# Editing a nanobody against a ParB/Sulfiredoxin domain protein

An arginine stands out at this site, its long, positively charged side chain sharing a helix with isoleucine, leucine, valine and alanine. It belongs to the target, a ParB/Sulfiredoxin domain-containing protein from the Terrabacteria group. The binder was a nanobody (VHH) of 116 residues.

Target sequence, possibly one domain of the protein: MTDKNDKNAGSADEPGPVKWKTDPDKHDYPAAANYLSLIASPADAQNLADKLKQAEIEYFKAKDILRASRLHLLAMDNPHVRIDLVKVATGVALSPVLLVRGNIKAGLPAQIADGYHRVCASYHVSENTDIPARVIDL

Starting nanobody: QLQLVESGGGLVQAGGSLRLSCTASGSHSMMGWFRQGPGKEREFVAVISLTMGLTYYVDSVKGRFTISRDNAKNTLYLQMNSLKSEDTAVYYCAAGKNIFTPLSYWGKGTRVTVSS

Predicted starting complex, target first:
């Protein structure tokens, strides 16, 4: 069970500039399903989104997520990256990221099913920012 | 050193309007408003990027509050419409040097009381 009210962790001694919610927003799962439906059947995309709801939180560095996903770092003038940077500056917590693990043998990159802009914003703060993510295989 | 002076707080009836002002000295990229209600923690209200007019609001004030800035006067505004009793708080102006760090300069606050 994770504490949704993280007032004491990291804020007294070593507060990170990026604050994170304990759980992804409810609307992030439909957004992830919509994305995944472009690279899988709609039924499979929905099943993956449902599995993401049950996955535990794991932490990955912003640079590693982008590299594993083979995605470019979106620039700070991207409107959605800027909104996420504004949230960082104002102490508004970001939603954890939704990931699908890649497969080296199959040559498949990881998928950022939801949160690409949040990964990029976090990277601009520090490439080593630890990002909470729900991760599923396949 | 950046200094922030708020004004415009007061007592207002529910459904009414109030405009807060914050005069800033020095250079900054981000300015915003936070509030602290009775027995509550300070919470984010609204923020504006001074160079690009990008704004962001907490959900509870969207459509009722408008943040704006007069660059010539170095003054930040918060127009508060359709006020509710839960908007009762001390409102703080805040500013930061850049977008990579939390806002770190704070005013003394101005009290807003919304009576039903």
């Amino acid at each position: 069970m994770t504490d949704k009210n993280d007032k004491n962790a990291g804020s007294a001694d070593e507060p990170g500039p990026v604050k994170w919610k304990t759980d992804p927003d409810k609307h992030d799962y439909p957004a992830a399903a919509n994305y995944l439906s472009l690279i899988a059947s709609p039924a499979d995309a929905q099943n993956l989104a449902d599995k993401l709801k049950q996955a535990e939180i794991e932490y990955f560095k912003a640079k590693d997520i982008l590299r594993a996903s083979r995605l470019h770092l979106l620039a700070m003038d991207n409107p959605h990256v800027r909104i996420d940077l504004v949230k960082v500056a104002t102490g508004v917590a970001l939603s954890p990221v939704l990931l699908v693990r890649g497969n080296i043998k199959a040559g498949l990159p990881a998928q950022i099913a939801d949160g690409y802009h949040r990964v990029c914003a976090s990277y601009h703060v520090s490439e080593n920012t630890d990002i909470p993510a729900r991760v599923i295989d396949l | 050193q950046l200094q922030l002076v708020e004004s415009g707080g007061g007592l207002v009836q529910a459904g009414g309007s109030l405009r807060l002002s914050c005069t800033a000295s020095g250079s900054h990229s981000m300015m915003g408003w936070f509030r602290q209600g009775p027995g509550k923690e300070r919470e984010f209200v609204a923020v504006i990027s001074l160079t690009m007019g990008l704004t962001y609001y907490v959900d509870s004030v969207k459509g009722r509050f408008t943040i704006s800035r007069d660059n010539a006067k170095n003054t930040l505004y918060l127009q508060m419409n359709s006020l509710k009793s839960e908007d009762t708080a001390v409102y703080y102006c805040a500013a930061g040097k850049n977008i990579f760090t939390p806002l770190s300069y704070w005013g003394k606050g101005t009290r807003v009381t919304v009576s039903s």

Residues are numbered sequentially along each chain, without an antibody numbering scheme. All structures and effects on binding here were inferred by computation, and none was measured.

In the starting model, binder Phe34, Phe44 and Val47 gathered around target Thr90, while binder Met30 and Leu103 met target Ala89. Binder Met52, Leu54 and Tyr56 lay along the target helix from Arg82 to Lys87, and binder Phe100 reached a neighbouring patch. Each step was made on the best design so far, called the baseline, and compared with it.

## Step 1: L54D and Y56K

Binder Leu54, which rested against target Arg82 and Val86, became aspartate, and Tyr56, which lay on target Val86 and Lys87, became lysine. Predicted binding was far weaker, and the pair was dropped. The variant had no reliable placement on the target. Putting charges where nonpolar surface had covered Val86 was probably costly, and the new lysine may have repelled Lys87, though the two edits could not be judged separately.

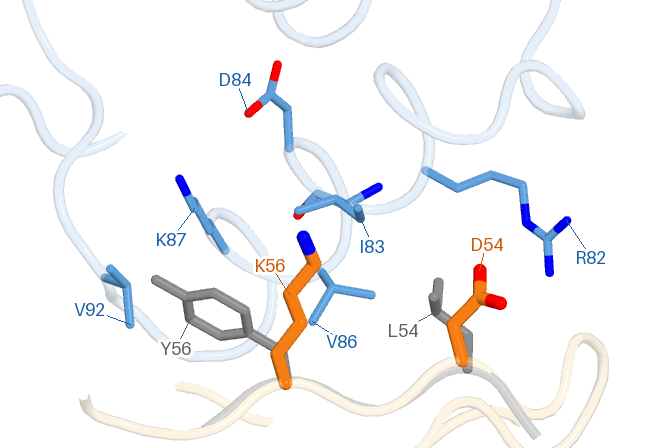
Y56K and L54D laid onto the baseline pose, with old side chains in gray, new ones in orange and target residues, including Arg82, Val86 and Lys87, in blue. Here and below, any dashes link polar atoms that lie close in one sampled model; a bond that most other predictions lack is treated as absent in the text.

## Step 2: Y56H and F100D

Histidine replaced binder Tyr56 beside target Val86 and Lys87, and aspartate replaced Phe100, whose ring touched target Met76, His124 and Val125. The combination was predicted to be severely damaging and was discarded. No dependable bound arrangement emerged. A carboxylate is costly to bury against methionine and valine, which offered one explanation, but the smaller ring at position 56 may also have contributed.

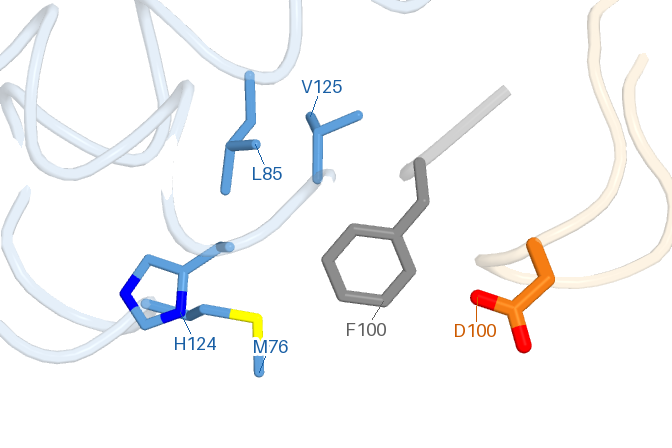
F100D laid onto the baseline pose, near target Met76, Leu85, His124 and Val125.

## Step 3: L54Q and F100V

Binder Leu54, next to target Arg82 and Val86, became glutamine, while Phe100, against target Met76, His124 and Val125, became valine. This variant was predicted to bind far worse, so the baseline stood. Its position on the target was uncertain. A polar amide beside Val86, a shorter reach at position 100, or both could have been responsible.

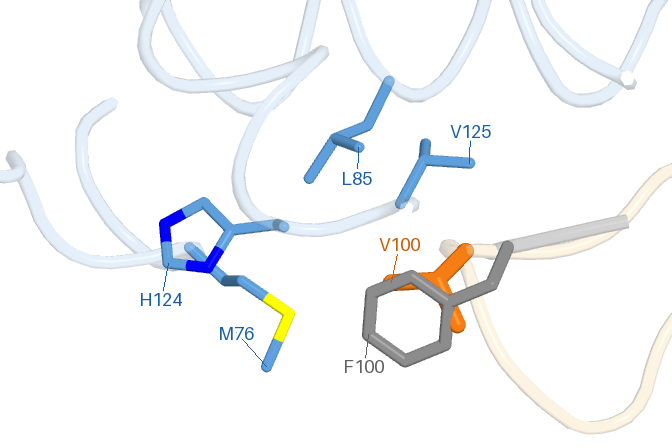
F100V with target Met76, Leu85, His124 and Val125.

## Step 4: L103M

Methionine replaced binder Leu103, which leaned on target Ala89 and formed a backbone-to-backbone hydrogen bond with it. The edit was predicted to be tolerated, with no clear gain, and leucine stayed. Met103 kept the hydrogen bond but lost the packing, suggesting that the backbone link mattered more than the snug fit of leucine.

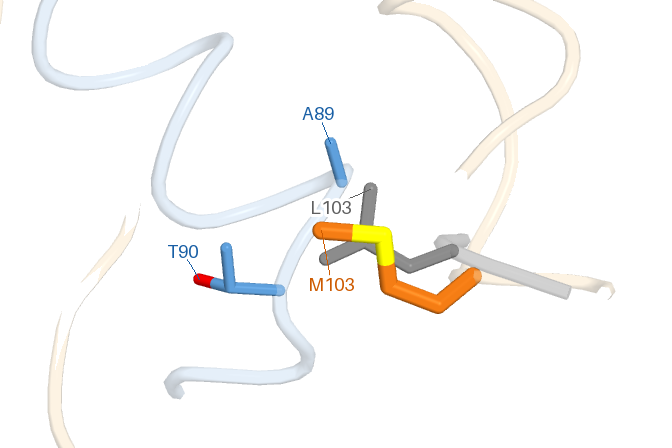
L103M beside target Ala89 and Thr90.

## Step 5: L103Y

The same binder leucine, with its hydrogen bond and packing against target Ala89, was changed to tyrosine. This was predicted to diminish binding greatly and was not kept. The model could not settle on a complex. A rigid, bulky ring may not have fitted where flexible methionine had, forcing the two backbones apart.

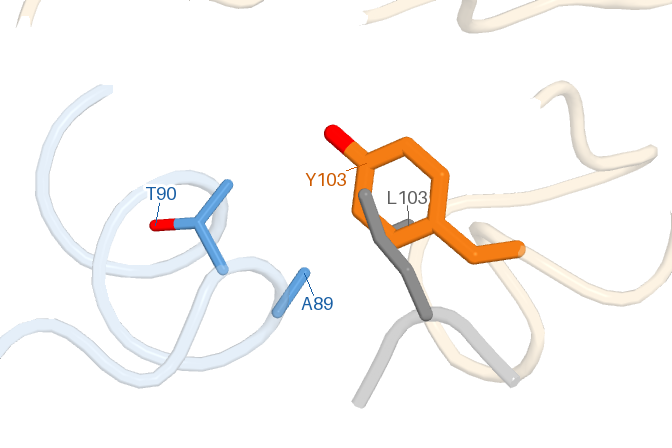
L103Y beside target Ala89 and Thr90.

## Step 6: I99V and P102L

Binder Ile99, which grazed target Met76, Leu85 and Ala89, became valine. Binder Pro102, in faint contact with target Pro17, Val88 and Ala89, became leucine. Together the edits were predicted to boost binding, and both entered the baseline.

Val99 settled against target Leu85, while Leu102 only skimmed target Gly16 and the stretch from Val88 to Gly91. Binder Phe100 gained a backbone hydrogen bond with target Gly16, and Leu103 lost its packing against target Ala89. Removing proline's constraint may have let the loop reseat, although neither edit was tested alone.

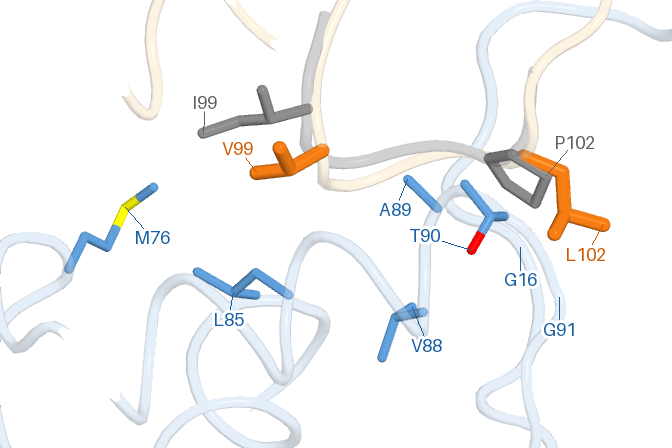
P102L and I99V, with the old binder laid onto the new pose, near target Gly16, Leu85, Val88 and Ala89.

## Step 7: M52L, L54I and T101K

Binder Met52, which touched target Arg82 and Val86 and had a backbone hydrogen bond to Arg82, became leucine. Leu54, against target Arg82, Ile83 and Val86, became isoleucine, and Thr101, against target Asp13, Glu14 and Pro15, became lysine. Predicted binding was weaker, and the set was left behind.

The nanobody shifted. Leu52 traded Val86 for target Leu85, Ile54 kept the same partners, and Lys101 lost Pro15 without forming a salt bridge to either acid. Binder Val99 left target Leu85 as Phe100 moved onto it, and Tyr56 gained target Val86. These mixed changes pointed to no single cause.

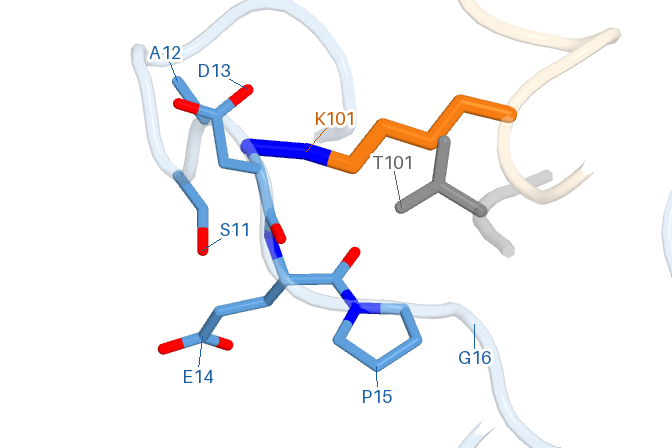
T101K alongside the target stretch from Ser11 to Gly16.

## Step 8: L54V, Y56M and N98L

Valine replaced binder Leu54, which contacted target Arg82, Ile83 and Val86. Methionine replaced Tyr56, then against target Ile83 and Lys87, and leucine replaced Asn98, which brushed target Ala89. The resulting design was predicted to bind worse and was set aside.

In a shifted pose, Val54 reached only Val86, Met56 lay on Val86 and Lys87, and Leu98 had no lasting partner. Binder Val99 lost target Leu85, and Phe100 lost both target His124 and its hydrogen bond to Gly16. Smaller side chains along the helix may have moved the nanobody enough to loosen these other contacts.

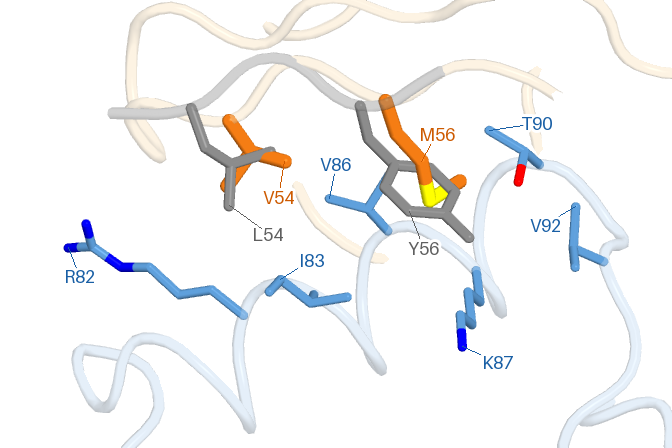
Y56M and L54V facing target Arg82, Ile83, Val86 and Lys87.

## Step 9: T101L

Binder Thr101, lying against target Asp13, Glu14 and Pro15, became leucine. This single edit was predicted to be highly damaging, and threonine was retained. No trustworthy pose remained to inspect. A larger, wholly nonpolar side chain plausibly suited this acidic stretch less well than one with a polar group.

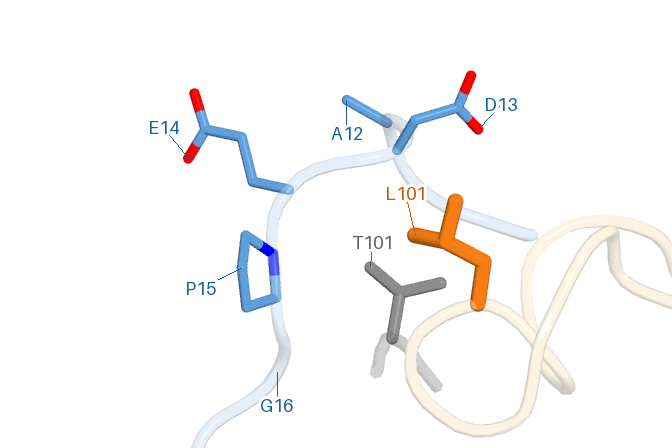
T101L laid onto the baseline pose, near target Asp13, Glu14 and Pro15.

## Step 10: F100Q and L103N

Glutamine replaced binder Phe100, which touched target Met76 and His124 and shared a backbone hydrogen bond with Gly16. Asparagine replaced Leu103, whose backbone bonded to target Ala89. Predicted binding was much weaker, and neither edit was carried forward. The variant could not be placed with confidence. The amides may have favored water over the target and unsettled the loop carrying those backbone bonds.

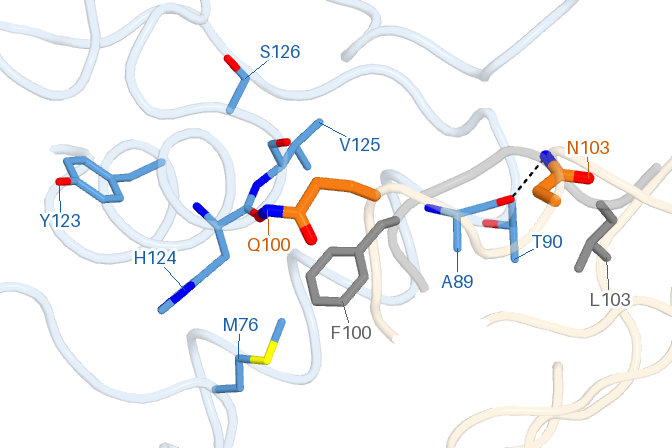
F100Q and L103N with target Met76, Ala89, Thr90, His124 and Val125.

## Step 11: T51E

Binder Thr51, which had no persistent contact with the target, became glutamate. The edit was predicted to be advantageous and joined the baseline. Glu51 had no persistent contact either, so contacts did not explain the gain. Longer-range attraction to target Arg82 was one possibility.

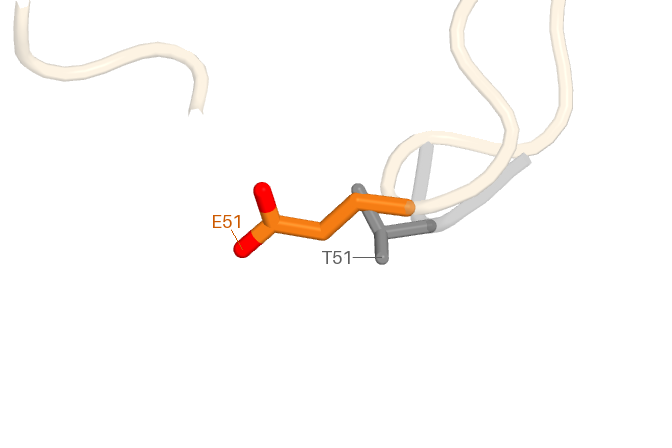
T51E on the binder, with no target residue close enough to be drawn.

## Step 12: M31I, S49E and F100T

Binder Met31, without a regular target partner, became isoleucine, and Ser49, which just reached target Val86, became glutamate. Phe100, at this point against target Met76, His124 and Val125, became threonine. The variant was predicted to bind better and became the baseline.

Glu49 lay against target Arg82 and Val86 and formed a salt bridge with the arginine, as binder Glu51 now did too. Ile31 stayed out of the interface, and Thr100 kept only His124. Binder Met30 gained target Ala89. Met52 gained target Asp77 but lost its hydrogen bond to Arg82, and both it and Leu54 left Val86. Charge pairing at Arg82 may have outweighed the loss of the phenyl ring, though no edit was isolated.

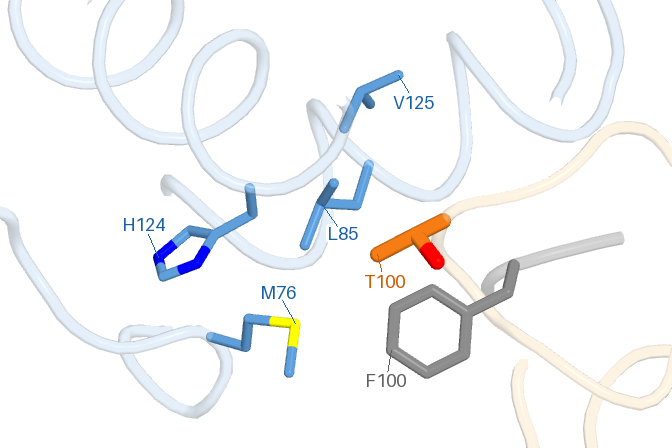
F100T near target Met76, Leu85, His124 and Val125.

## Step 13: S104Y

Tyrosine replaced binder Ser104, which made no sustained contact with the target. This was predicted to diminish binding, so serine stayed.

Tyr104 spread across target Ala9 through Ala12 and hydrogen-bonded to the backbone of Glu14, which binder Thr101 also now touched. However, binder Thr100 lost target His124, and Leu103 lost its packing against target Ala89. The new contacts, on a probably flexible segment near the target's N-terminus, seemed a poor exchange for those on its helices.

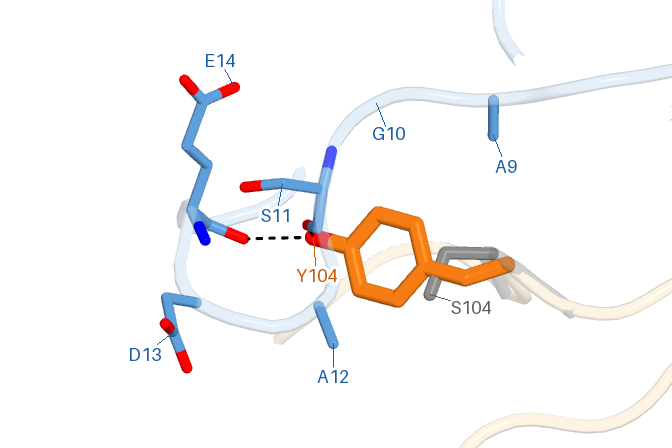
S104Y beside the target segment from Ala9 to Glu14.

## Step 14: M52L

Binder Met52, in contact with target Asp77, Pro79 and Arg82, became leucine. Predicted binding was essentially unchanged, and the baseline kept methionine. Leu52 held Asp77 and Arg82 but not Pro79, suggesting that the proline contact was dispensable and that either nonpolar side chain could serve.

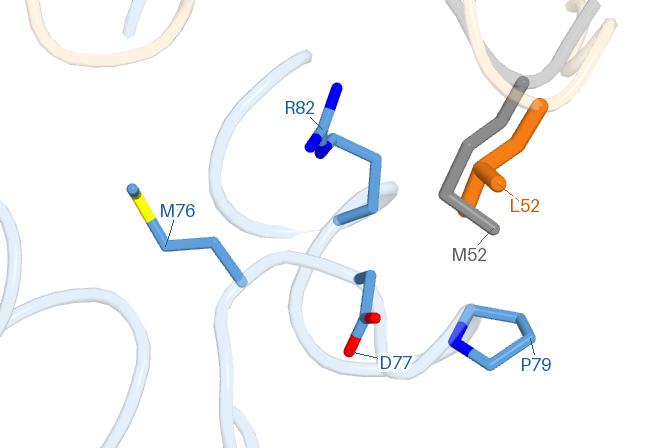
M52L with target Met76, Asp77, Pro79 and Arg82.

## Step 15: L103P and S104T

Proline replaced binder Leu103, which was nestled against target Ala89 and bonded to its backbone. Threonine replaced Ser104, which had no stable target partner. The pair was predicted to diminish binding sharply and was rejected.

Pro103 merely grazed Ala89, the hydrogen bond was gone, and Thr104 found no stable partner. Proline has no backbone NH to donate and restricts loop shape, making it the likelier cause.

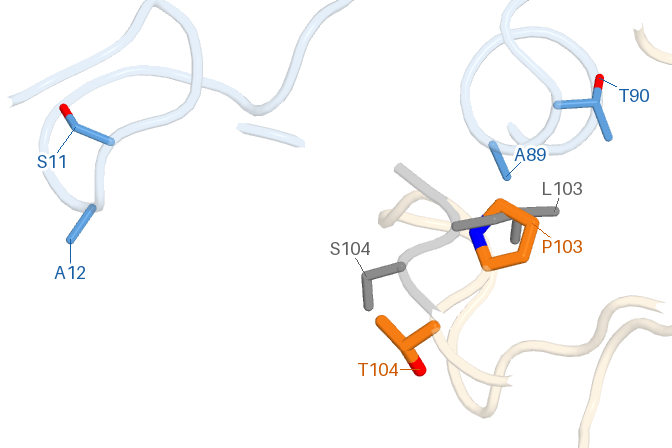
S104T and L103P near target Ser11, Ala12, Ala89 and Thr90.

## Step 16: L103M

Binder Leu103, still touching and hydrogen-bonded to target Ala89, was changed to methionine on the current baseline. The variant was predicted to bind about as well and was not adopted. As in step 4, the backbone bond survived while the packing disappeared, supporting the same reading in a different sequence background.

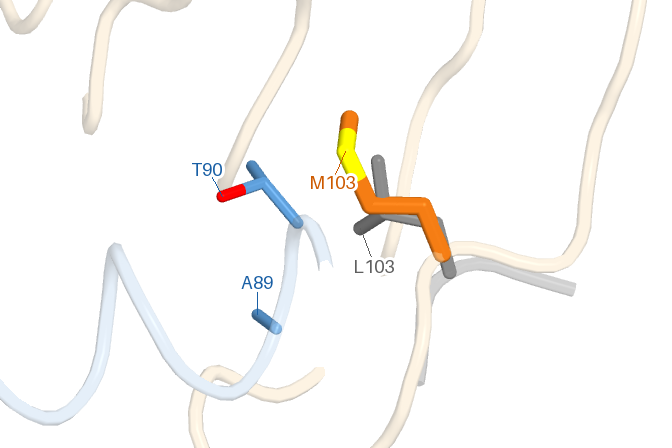
L103M next to target Ala89 and Thr90.

## Step 17: T101K

Binder Thr101, by now only in glancing contact with target Ala89, became lysine. The edit was predicted to be tolerated but brought no advantage, leaving the baseline as it was. Lys101 made the same faint contact and no salt bridge, so its charge apparently had little to act on.

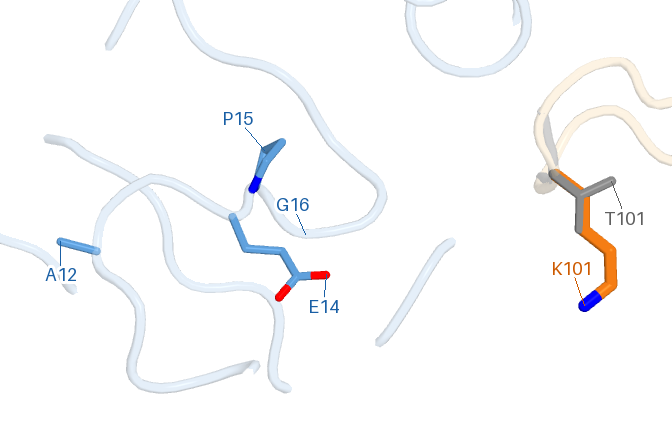
T101K with target Ala12, Glu14, Pro15 and Gly16.

## Step 18: T100I and S104T

Binder Thr100, resting on target His124, became isoleucine, and Ser104, with no regular target contact, became threonine. Predicted binding was weaker, and both edits were dropped.

Ile100 only brushed target Gly16, Met76, Leu85 and His124, and Thr104 scarcely reached target Ala12 and Asp13. Binder Leu103 no longer sat closely against target Ala89. As in step 13, added bulk may have eased the loop away from His124 and Ala89, though either edit could have done so.

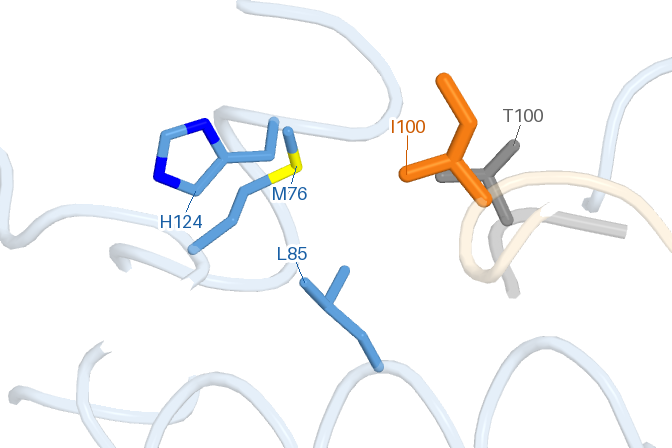
T100I near target Met76, Leu85 and His124.

## The final design: M31I, S49E, T51E, I99V, F100T and P102L

The best design was the baseline reached in step 12, which also carried the edits of steps 6 and 11. It was predicted to bind far better than the starting nanobody, and its interface was modelled with confidence.

Final nanobody: QLQLVESGGGLVQAGGSLRLSCTASGSHSMIGWFRQGPGKEREFVAVIELEMGLTYYVDSVKGRFTISRDNAKNTLYLQMNSLKSEDTAVYYCAAGKNVTTLLSYWGKGTRVTVSS

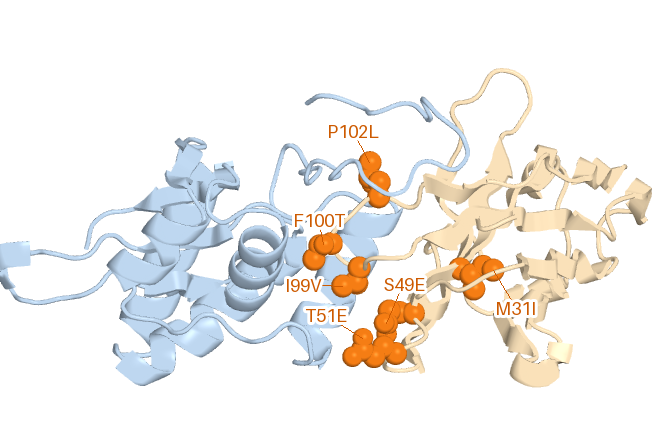
The whole final complex, with the target in pale blue, the binder in pale orange and side chains that differ from the start as orange spheres.

## What this target wants from a binder

The predictions favored nonpolar cover along the target helix, with negative charge beside Arg82. Glutamates at binder positions 49 and 51 supplied that charge, and methionine or leucine at 52 lay alongside. Leu54 and Tyr56 were best left alone, since every combination that altered either fared worse. Binder Val99 covered target Leu85 and Val86, Met30 and Leu102 met target Ala89, and Phe34, Phe44 and Val47, which were never varied, surrounded target Thr90.

The models also favored preserving the backbone hydrogen bond from binder position 103 to target Ala89, with leucine or methionine there. At position 100, phenylalanine or threonine maintained contact with target His124, although threonine was tested only with both glutamates present. Position 101 accepted threonine or, in the final background, lysine.

The predictions argued against tyrosine at binder positions 103 and 104 and leucine at 101. Less directly, combined edits counted against proline or asparagine at 103 and polar replacements for Leu54. Extra contacts near the target's N-terminus were not favored when they came at the expense of the fit against Ala89 and His124.